# Reading side-chain changes in a minibinder for a GNAT acetyltransferase

The target was a GNAT family N-acetyltransferase from Vibrio parahaemolyticus.

Target sequence: MHTLQAHKKTREMKTSPLITKEAMGNELISRNFGKRDEKMKLQTVTYSESNELFAVFKQYMMPTIDGAIGWDEDFQFDGFVENIKRDWFRWLIVRNEKAGLVCFRTIESRIHIHLLIVFHPFQRQGLARQFFRLIESKHKSKCLSLSSLKNNKIAIYMYTKYGFKVIAEDEHFYSFIKFNTNREVP

Starting binder sequence: MTREERIREAKEAARQVLKVVPRDPGARAILESLVEAHVRAVEEGDIEALERLLERMDRLRDTQPFQLPILIVQGSLKASSRKVLGELR

Computed backbone of the complex, before any changes:
């Protein structure tokens, strides 16, 4: 495994939108009670849906980014369109509805989660935990990584409860890793 | 755009990138190198340097575990390089 260097993020939009205040609750902590029979699916984002990706990113991330370093629409849009690939994204599908948007990639020995958004009507229902379990089951030989702002107590609590451990920190955020529970030890 | 305007825009894009560059020495060094290459290529009107820079940025995007905000910042620099390249061609 390549050495995980601390990914210091200062004053950046490196907020993890994975868990909002509303996503943290006894329902997330107490597992997916009431959802055990409904399987989450990851659905490919189609070419015709490409414009929707930035719209969703802006809707859920702009308040956090604006509060941290300020939001420059052209800067964000140009960078997103230029560098962020559609095929890194999947819709979270629950009960045949779009319940969220995720962005992740395989990089070396890990699945790096760039974005996990649970849409407001679906928050506080354990969907973040379902997503982590799903990708771990599909990628048994890889660990998970992500970052969170230090002041995002809700997300930090949730990641810790799911078994993420802090491996680095800087002025603004923690970097987390979680070893896959299905991972075979060499 | 005039040459002077292109240089001014390149330096502004560089400033925005450097404003958000992470403190991690490896990631910072990479982004600072990209910024330096971008500004120089625009100052010199060097089409081939811009083309090489775009290719380098694509390789870095595909191989480095950058956080999403860093990918967007690099993408903004890439968009600036592509715009200038299009004007010089």
């Amino acid at each position: 495994m390549h050495t995980l260097q601390a990914h210091k993020k200062t004053r950046e939009m490196k907020t993890s939108p994975l868990i909002t205040k509303e996503a943290m609750g006894n329902e997330l902590i107490s597992r997916n009670f009431g959802k055990r029979d409904e399987k989450m699916k990851l659905q490919t984002v189609t070419y015709s849906e490409s414009n929707e990706l930035f719209a969703v990113f802006k809707q859920y991330m702009m308040p956090t980014i604006d509060g941290a370093i300020g939001w420059d629409e052209d800067f964000q849009f140009d960078g997103f369109v230029e560098n962020i690939k559609r095929d890194w994204f999947r819709w979270l599908i629950v009960r045949n509805e779009k319940a969220g948007l995720v962005c992740f990639r395989t990089i070396e020995s890990r699945i790096h989660i760039h974005l996990l958004i649970v849409f407001h009507p679906f928050q506080r229902q354990g969907l973040a935990r379902q997503f982590f379990r799903l990708i771990e089951s599909k990628h048994k030989s890889k660990c998970l990584s992500l970052s969170s702002l230090k002041n995002n107590k809700i997300a930090i609590y949730m990641y810790t409860k799911y078994g993420f451990k802090v491996i680095a920190e800087d002025e603004h955020f923690y970097s987390f890793i979680k070893f896959n529970t299905n991972r075979e030890v060499p | 755009m005039t040459r002077e305007e292109r240089i001014r825009e390149a330096k502004e894009a560089a400033r925005q990138v450097l404003k958000v560059v992470p403190r991690d020495p490896g990631a910072r060094a990479i982004l600072e190198s990209l910024v330096e290459a971008h500004v120089r290529a625009v100052e010199e009107g060097d089409i081939e340097a811009l083309e090489r820079l775009l290719e380098r940025m694509d390789r870095l995007r595909d191989t480095q575990p950058f956080q999403l905000p860093i990918l967007i910042v690099q993408g903004s620099l890439k968009a600036s390089s592509r715009k200038v390249l299009g004007e010089l061609r």

All structures and binding outcomes here were computed, and none was measured.

## 1. Ile70Asn

Ile70Asn, in helix 4 of the starting template, left predicted binding about the same. The pose shifted, but neither side chain made steady contact with the target.

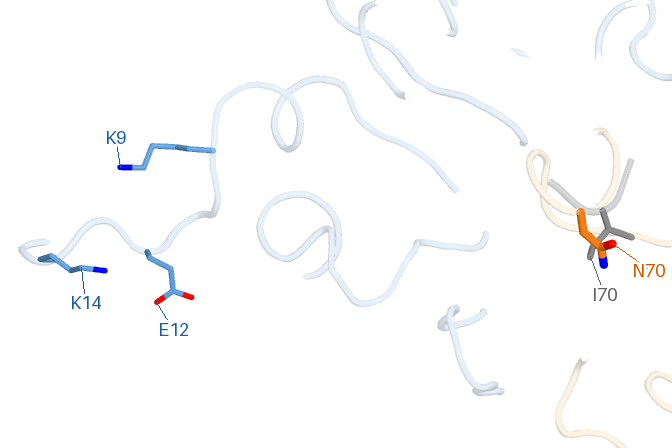
Ile70Asn near target Lys9, Glu12 and Lys14, with the old side chain gray, the new one orange and target residues blue. These views use one predicted model apiece and draw its polar contacts as dashes; the text follows the consensus of the predictions, so the two can differ.

## 2. Gly75Leu

With Gly75Leu in helix 4, the modelled interface deteriorated sharply. Glycine had just grazed target Asp78, Gly79, Glu82 and Asn83. The mutant could not be placed reliably, so its contacts were unknown, but leucine may have been too bulky so close to the target helix.

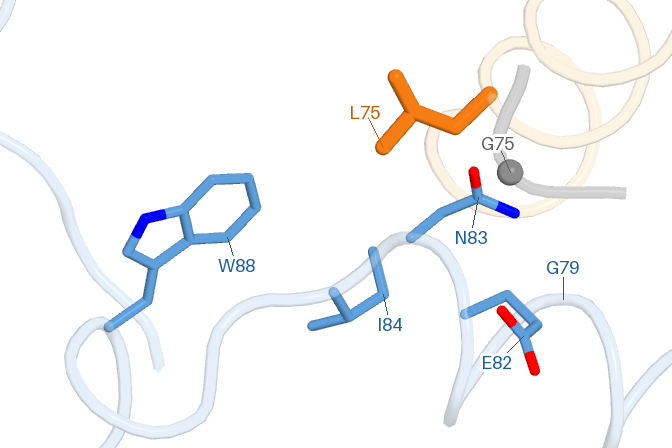
Gly75Leu with target Gly79, Glu82 and Asn83.

## 3. Val73Ala

Val73Ala, also in helix 4, was predicted to bind far better and became the template. Both side chains rested against target Phe75, but the pose shifted. Binder Ser76 lost its hydrogen bonds to the backbone of target Phe75 and Gly79, while binder Pro22 gained packing against target Asp170 and Phe173. The smaller side chain may have let the binder settle so that its loop reached this second patch.

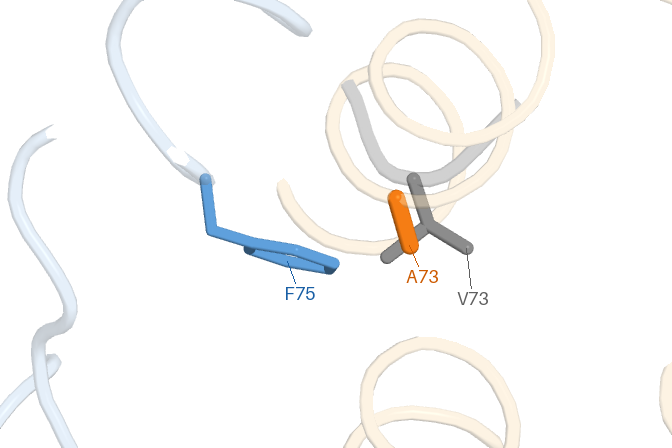
Val73Ala with target Phe75.

## 4. Gly75His

Gly75His was expected to reduce affinity greatly. Histidine pressed against target Phe75, Asp78, Gly79 and Glu82, making more contact than glycine had. However, binder Gln16 lost target Phe75, and binder Arg23 lost packing and a backbone hydrogen bond with target Glu171. As with leucine, bulk here probably disturbed the wider fit.

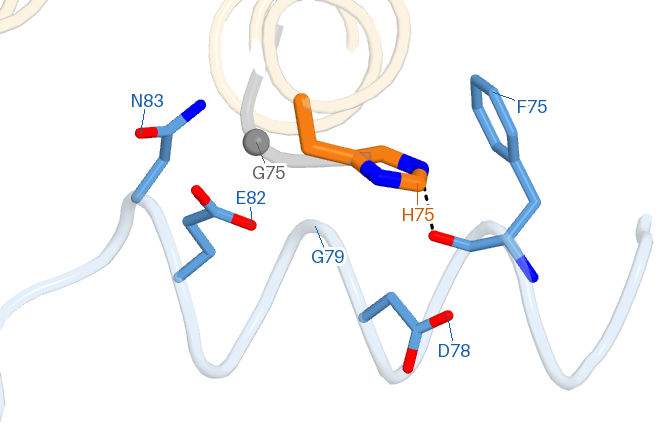
Gly75His with target Phe75, Asp78, Gly79 and Glu82.

## 5. Pro22Tyr

Predicted binding was reduced by the loop change Pro22Tyr. Proline had nestled against target Asp170, His172 and Phe173, whereas tyrosine found no lasting partner. Binder Pro69 and Ile70 also lost target Phe173, suggesting that the compact, rigid proline helped seat this whole region.

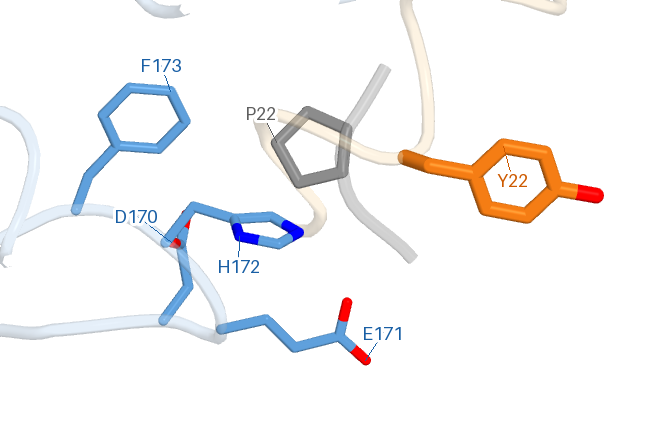
Pro22Tyr with target Asp170, Glu171, His172 and Phe173.

## 6. Gln67Pro

Gln67Pro, in the loop before helix 4, left predicted binding essentially unchanged. Proline kept glutamine's contact with target Phe173 and added target Ser147, without evident benefit, and the template stayed.

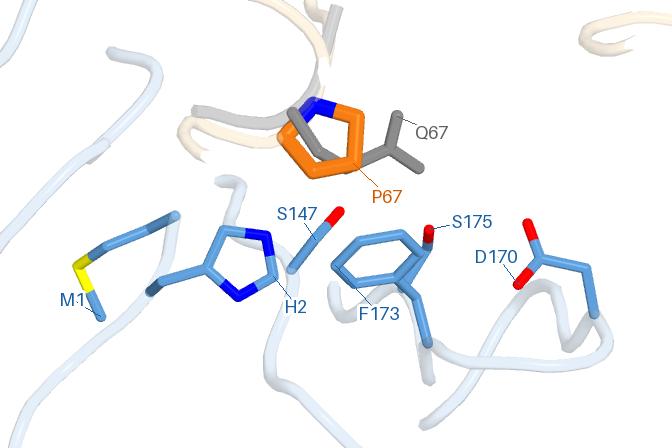
Gln67Pro with target Ser147 and Phe173.

## 7. Gln16Tyr

The helix 1 mutant Gln16Tyr was predicted to bind worse. Glutamine had hydrogen-bonded to target Asp72 and leaned on target Phe75. Tyrosine touched both but made no such bond. Binder Pro22 also lost target His172, so the larger ring may have unsettled the nearby loop.

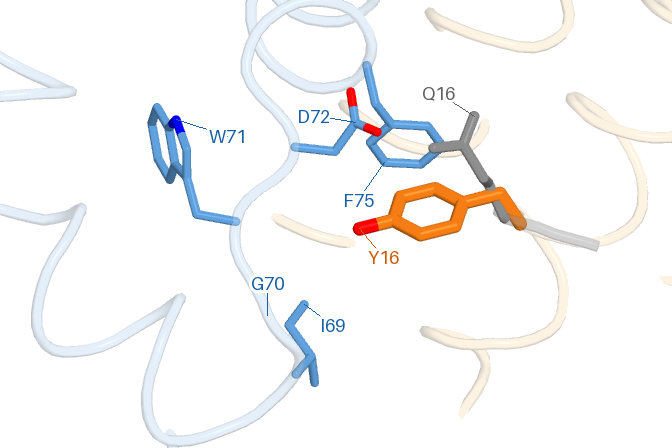
Gln16Tyr with target Asp72 and Phe75.

## 8. Leu68Glu

The modelled interface deteriorated with Leu68Glu, at the start of helix 4. Leucine had sat among target Phe57, Ile84, His114 and Leu115, and glutamate retained only Phe57. A carboxylate is costly to strip of water, which probably made it a poor match for this largely hydrophobic pocket.

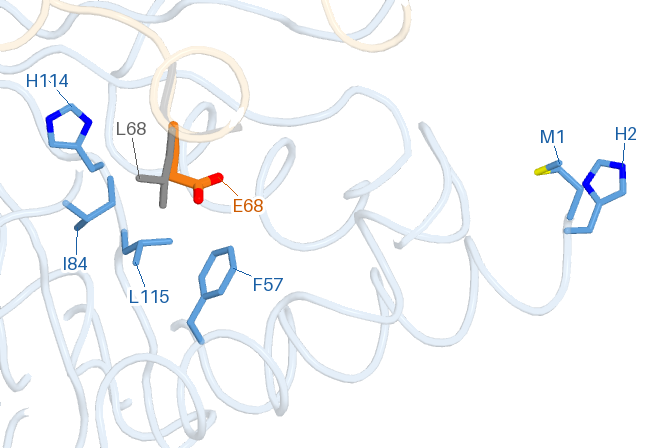
Leu68Glu with target Phe57, Ile84, His114 and Leu115.

## 9. Asp62Gln

Asp62Gln, in helix 3, was expected to reduce affinity. Aspartate had formed a salt bridge with target Lys85, while neutral glutamine only brushed target Arg105. Losing the charge pair was a plausible cause, although binder Pro22 also came away from target His172 and Phe173.

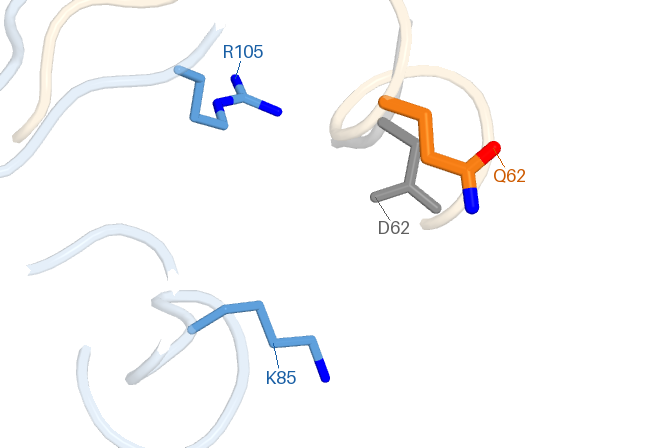
Asp62Gln with target Lys85 and Arg105.

## 10. Arg23Gly

Predicted binding held steady with the loop change Arg23Gly. Arginine had met target Glu171 through packing, a salt bridge and a backbone hydrogen bond. Glycine made a backbone hydrogen bond to target Asp170 instead. The salt bridge appeared dispensable, but the change was not kept.

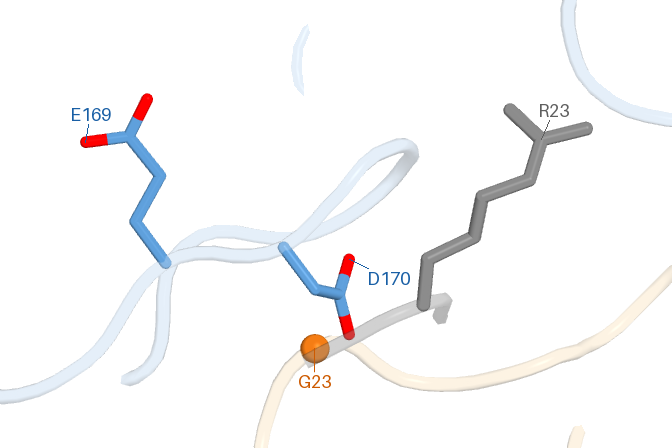
Arg23Gly with target Glu169 and Asp170, the old binder overlaid on the new pose.

## 11. Pro25Ser

The modelled interface improved with Pro25Ser, which joined Val73Ala in the template. This loop proline had made no steady target contact, and serine only skimmed target Asp170. Meanwhile, target Glu171 exchanged its contacts with binder Arg23 for packing against binder Pro22. The gain was probably indirect, with a freer backbone letting the loop resettle.

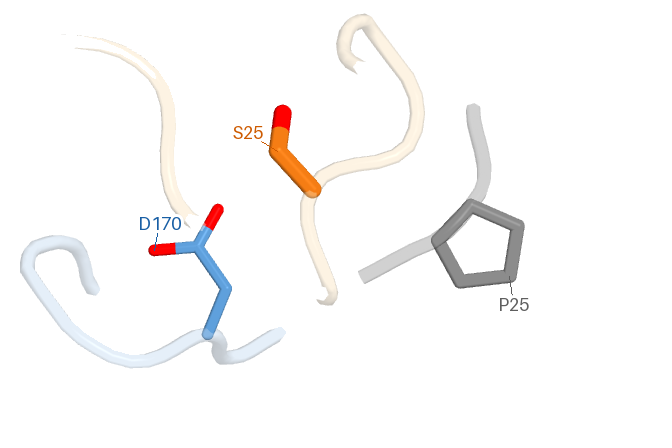
Pro25Ser with target Asp170, the old binder overlaid on the new pose.

## 12. Gln67Pro

On the updated template, Gln67Pro made no appreciable difference to predicted binding. Glutamine and proline both lay against target Ser147 and Phe173, so either seemed adequate, and glutamine stayed.

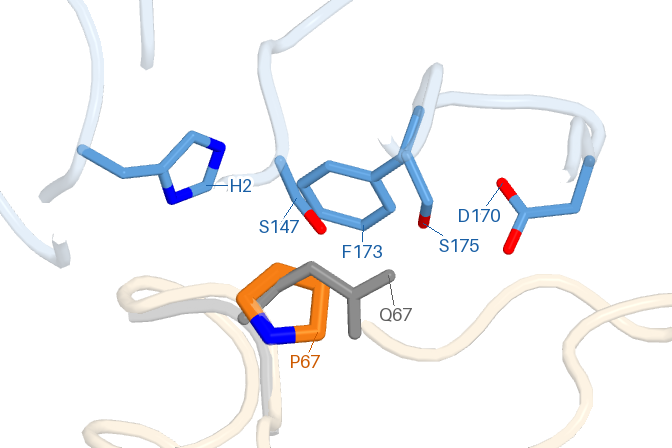
Gln67Pro with target Ser147, Phe173 and Ser175.

## 13. Leu71Ala

The helix 4 mutant Leu71Ala was predicted to bind about as well as the template and was not kept. Alanine gave up leucine's packing against target Ile84, Trp88 and His114 but preserved the backbone hydrogen bond to target Asn83. Perhaps that packing mattered little, or a new backbone hydrogen bond from binder Phe66 to target His112 compensated.

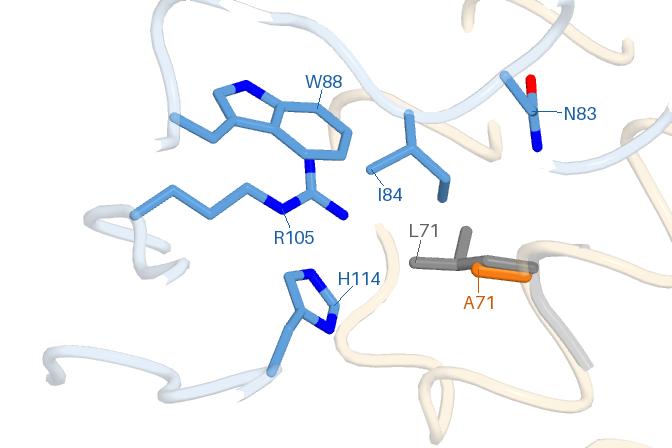
Leu71Ala with target Asn83, Ile84, Trp88 and His114.

## 14. Pro22Asn

Pro22Asn reduced predicted binding. Proline had lain along the target stretch from Asp170 to Phe173, whereas asparagine engaged only Glu171, albeit with a hydrogen bond. Binder Asp24 also lost its contacts there. As with tyrosine, the loop seemed to miss proline's shape or rigidity.

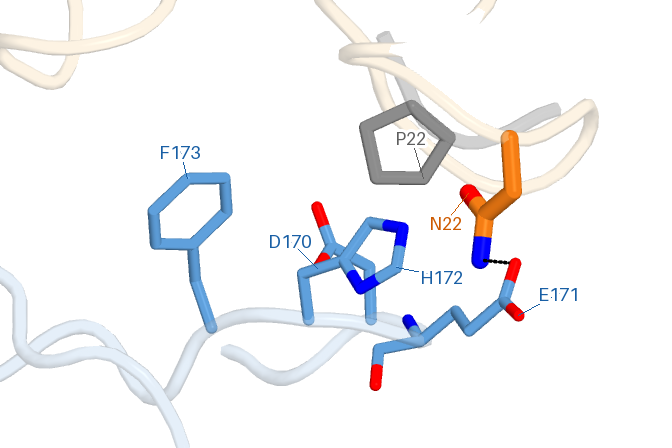
Pro22Asn with target Asp170, Glu171, His172 and Phe173.

## 15. Gln74Met

Expected affinity hardly moved with Gln74Met in helix 4, and the template stayed. Glutamine's hydrogen bond to target Asn83 gave way to a glancing contact, suggesting that the bond contributed little.

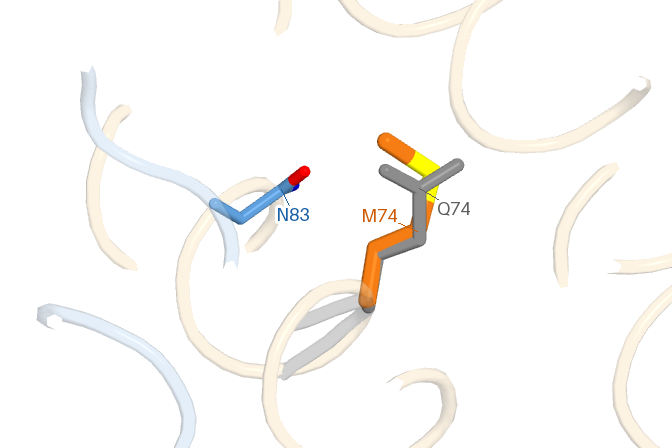
Gln74Met with target Asn83.

## 16. Ile72Asn

Ile72Asn, in helix 4, was predicted to bind worse. Isoleucine had fitted against target Phe57, Gln76, Gly79, Phe80 and Ile84. Asparagine hydrogen-bonded to Gln76 and kept Gly79 and Phe80, but lost Phe57 and Ile84. The polar bond apparently could not repay the lost hydrophobic packing.

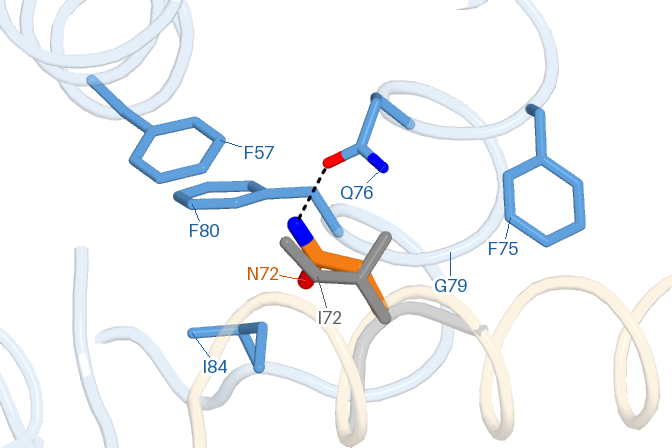
Ile72Asn with target Phe57, Gln76, Phe80 and Ile84.

## 17. Gln74Ile

With Gln74Ile, predicted binding was effectively unchanged, and glutamine stayed. Like methionine, isoleucine gave up the hydrogen bond to target Asn83 and scarcely reached that residue, again pointing to a tolerant position.

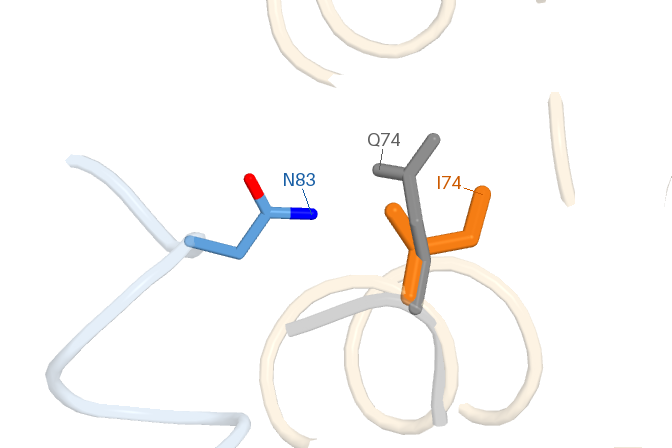
Gln74Ile with target Asn83.

## 18. Leu71Gln

Leu71Gln left expected affinity much as it was and was not adopted. Glutamine lost the packing against target Ile84, Trp88 and His114, kept the backbone hydrogen bond to target Asn83 and added a side-chain bond to it. Together with alanine, it suggested that this position did not need a large hydrophobic residue.

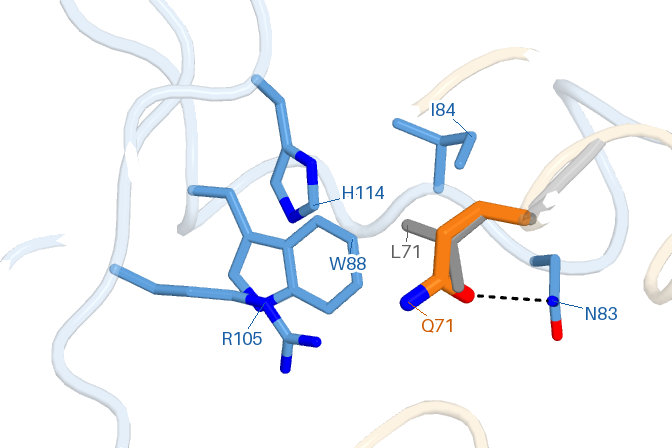
Leu71Gln with target Asn83, Ile84, Trp88 and His114.

## The resulting design and what the target favors

The best design carried Val73Ala+Pro25Ser and was predicted to bind far better than the start.

Final binder sequence: MTREERIREAKEAARQVLKVVPRDSGARAILESLVEAHVRAVEEGDIEALERLLERMDRLRDTQPFQLPILIAQGSLKASSRKVLGELR

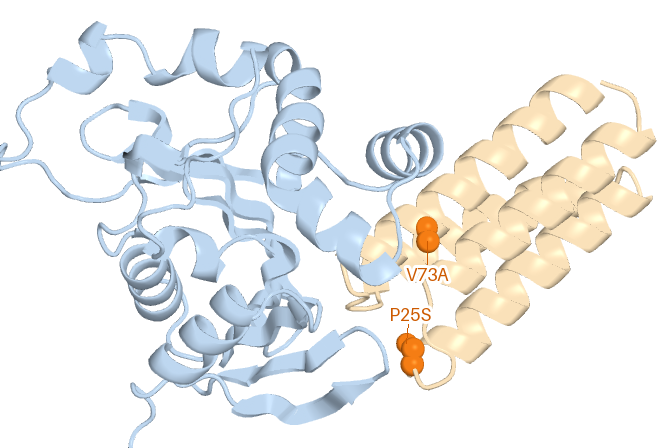
The final complex, with the target pale blue, the binder pale orange and the side chains from Val73Ala+Pro25Ser as orange spheres.

The predictions favored hydrophobic anchors at binder Leu68 and Ile72, facing the patch around target Phe57 and Ile84. Further along that helix they favored small residues: alanine at 73 against target Phe75, and glycine at 75 beside the target helix. In the binder loop, they preferred proline at 22, against target Asp170 to Phe173, but serine over proline at 25.

Binder Gln16 and Asp62 each outperformed the one replacement tried, although their respective polar bonds to target Asp72 and Lys85 were absent from the final model. Binder positions 23, 67, 70, 71 and 74 tolerated the changes tested, even when contacts disappeared. The predictions argued against charged or polar anchors, against replacing Pro22 and, most strongly, against bulk at binder position 75.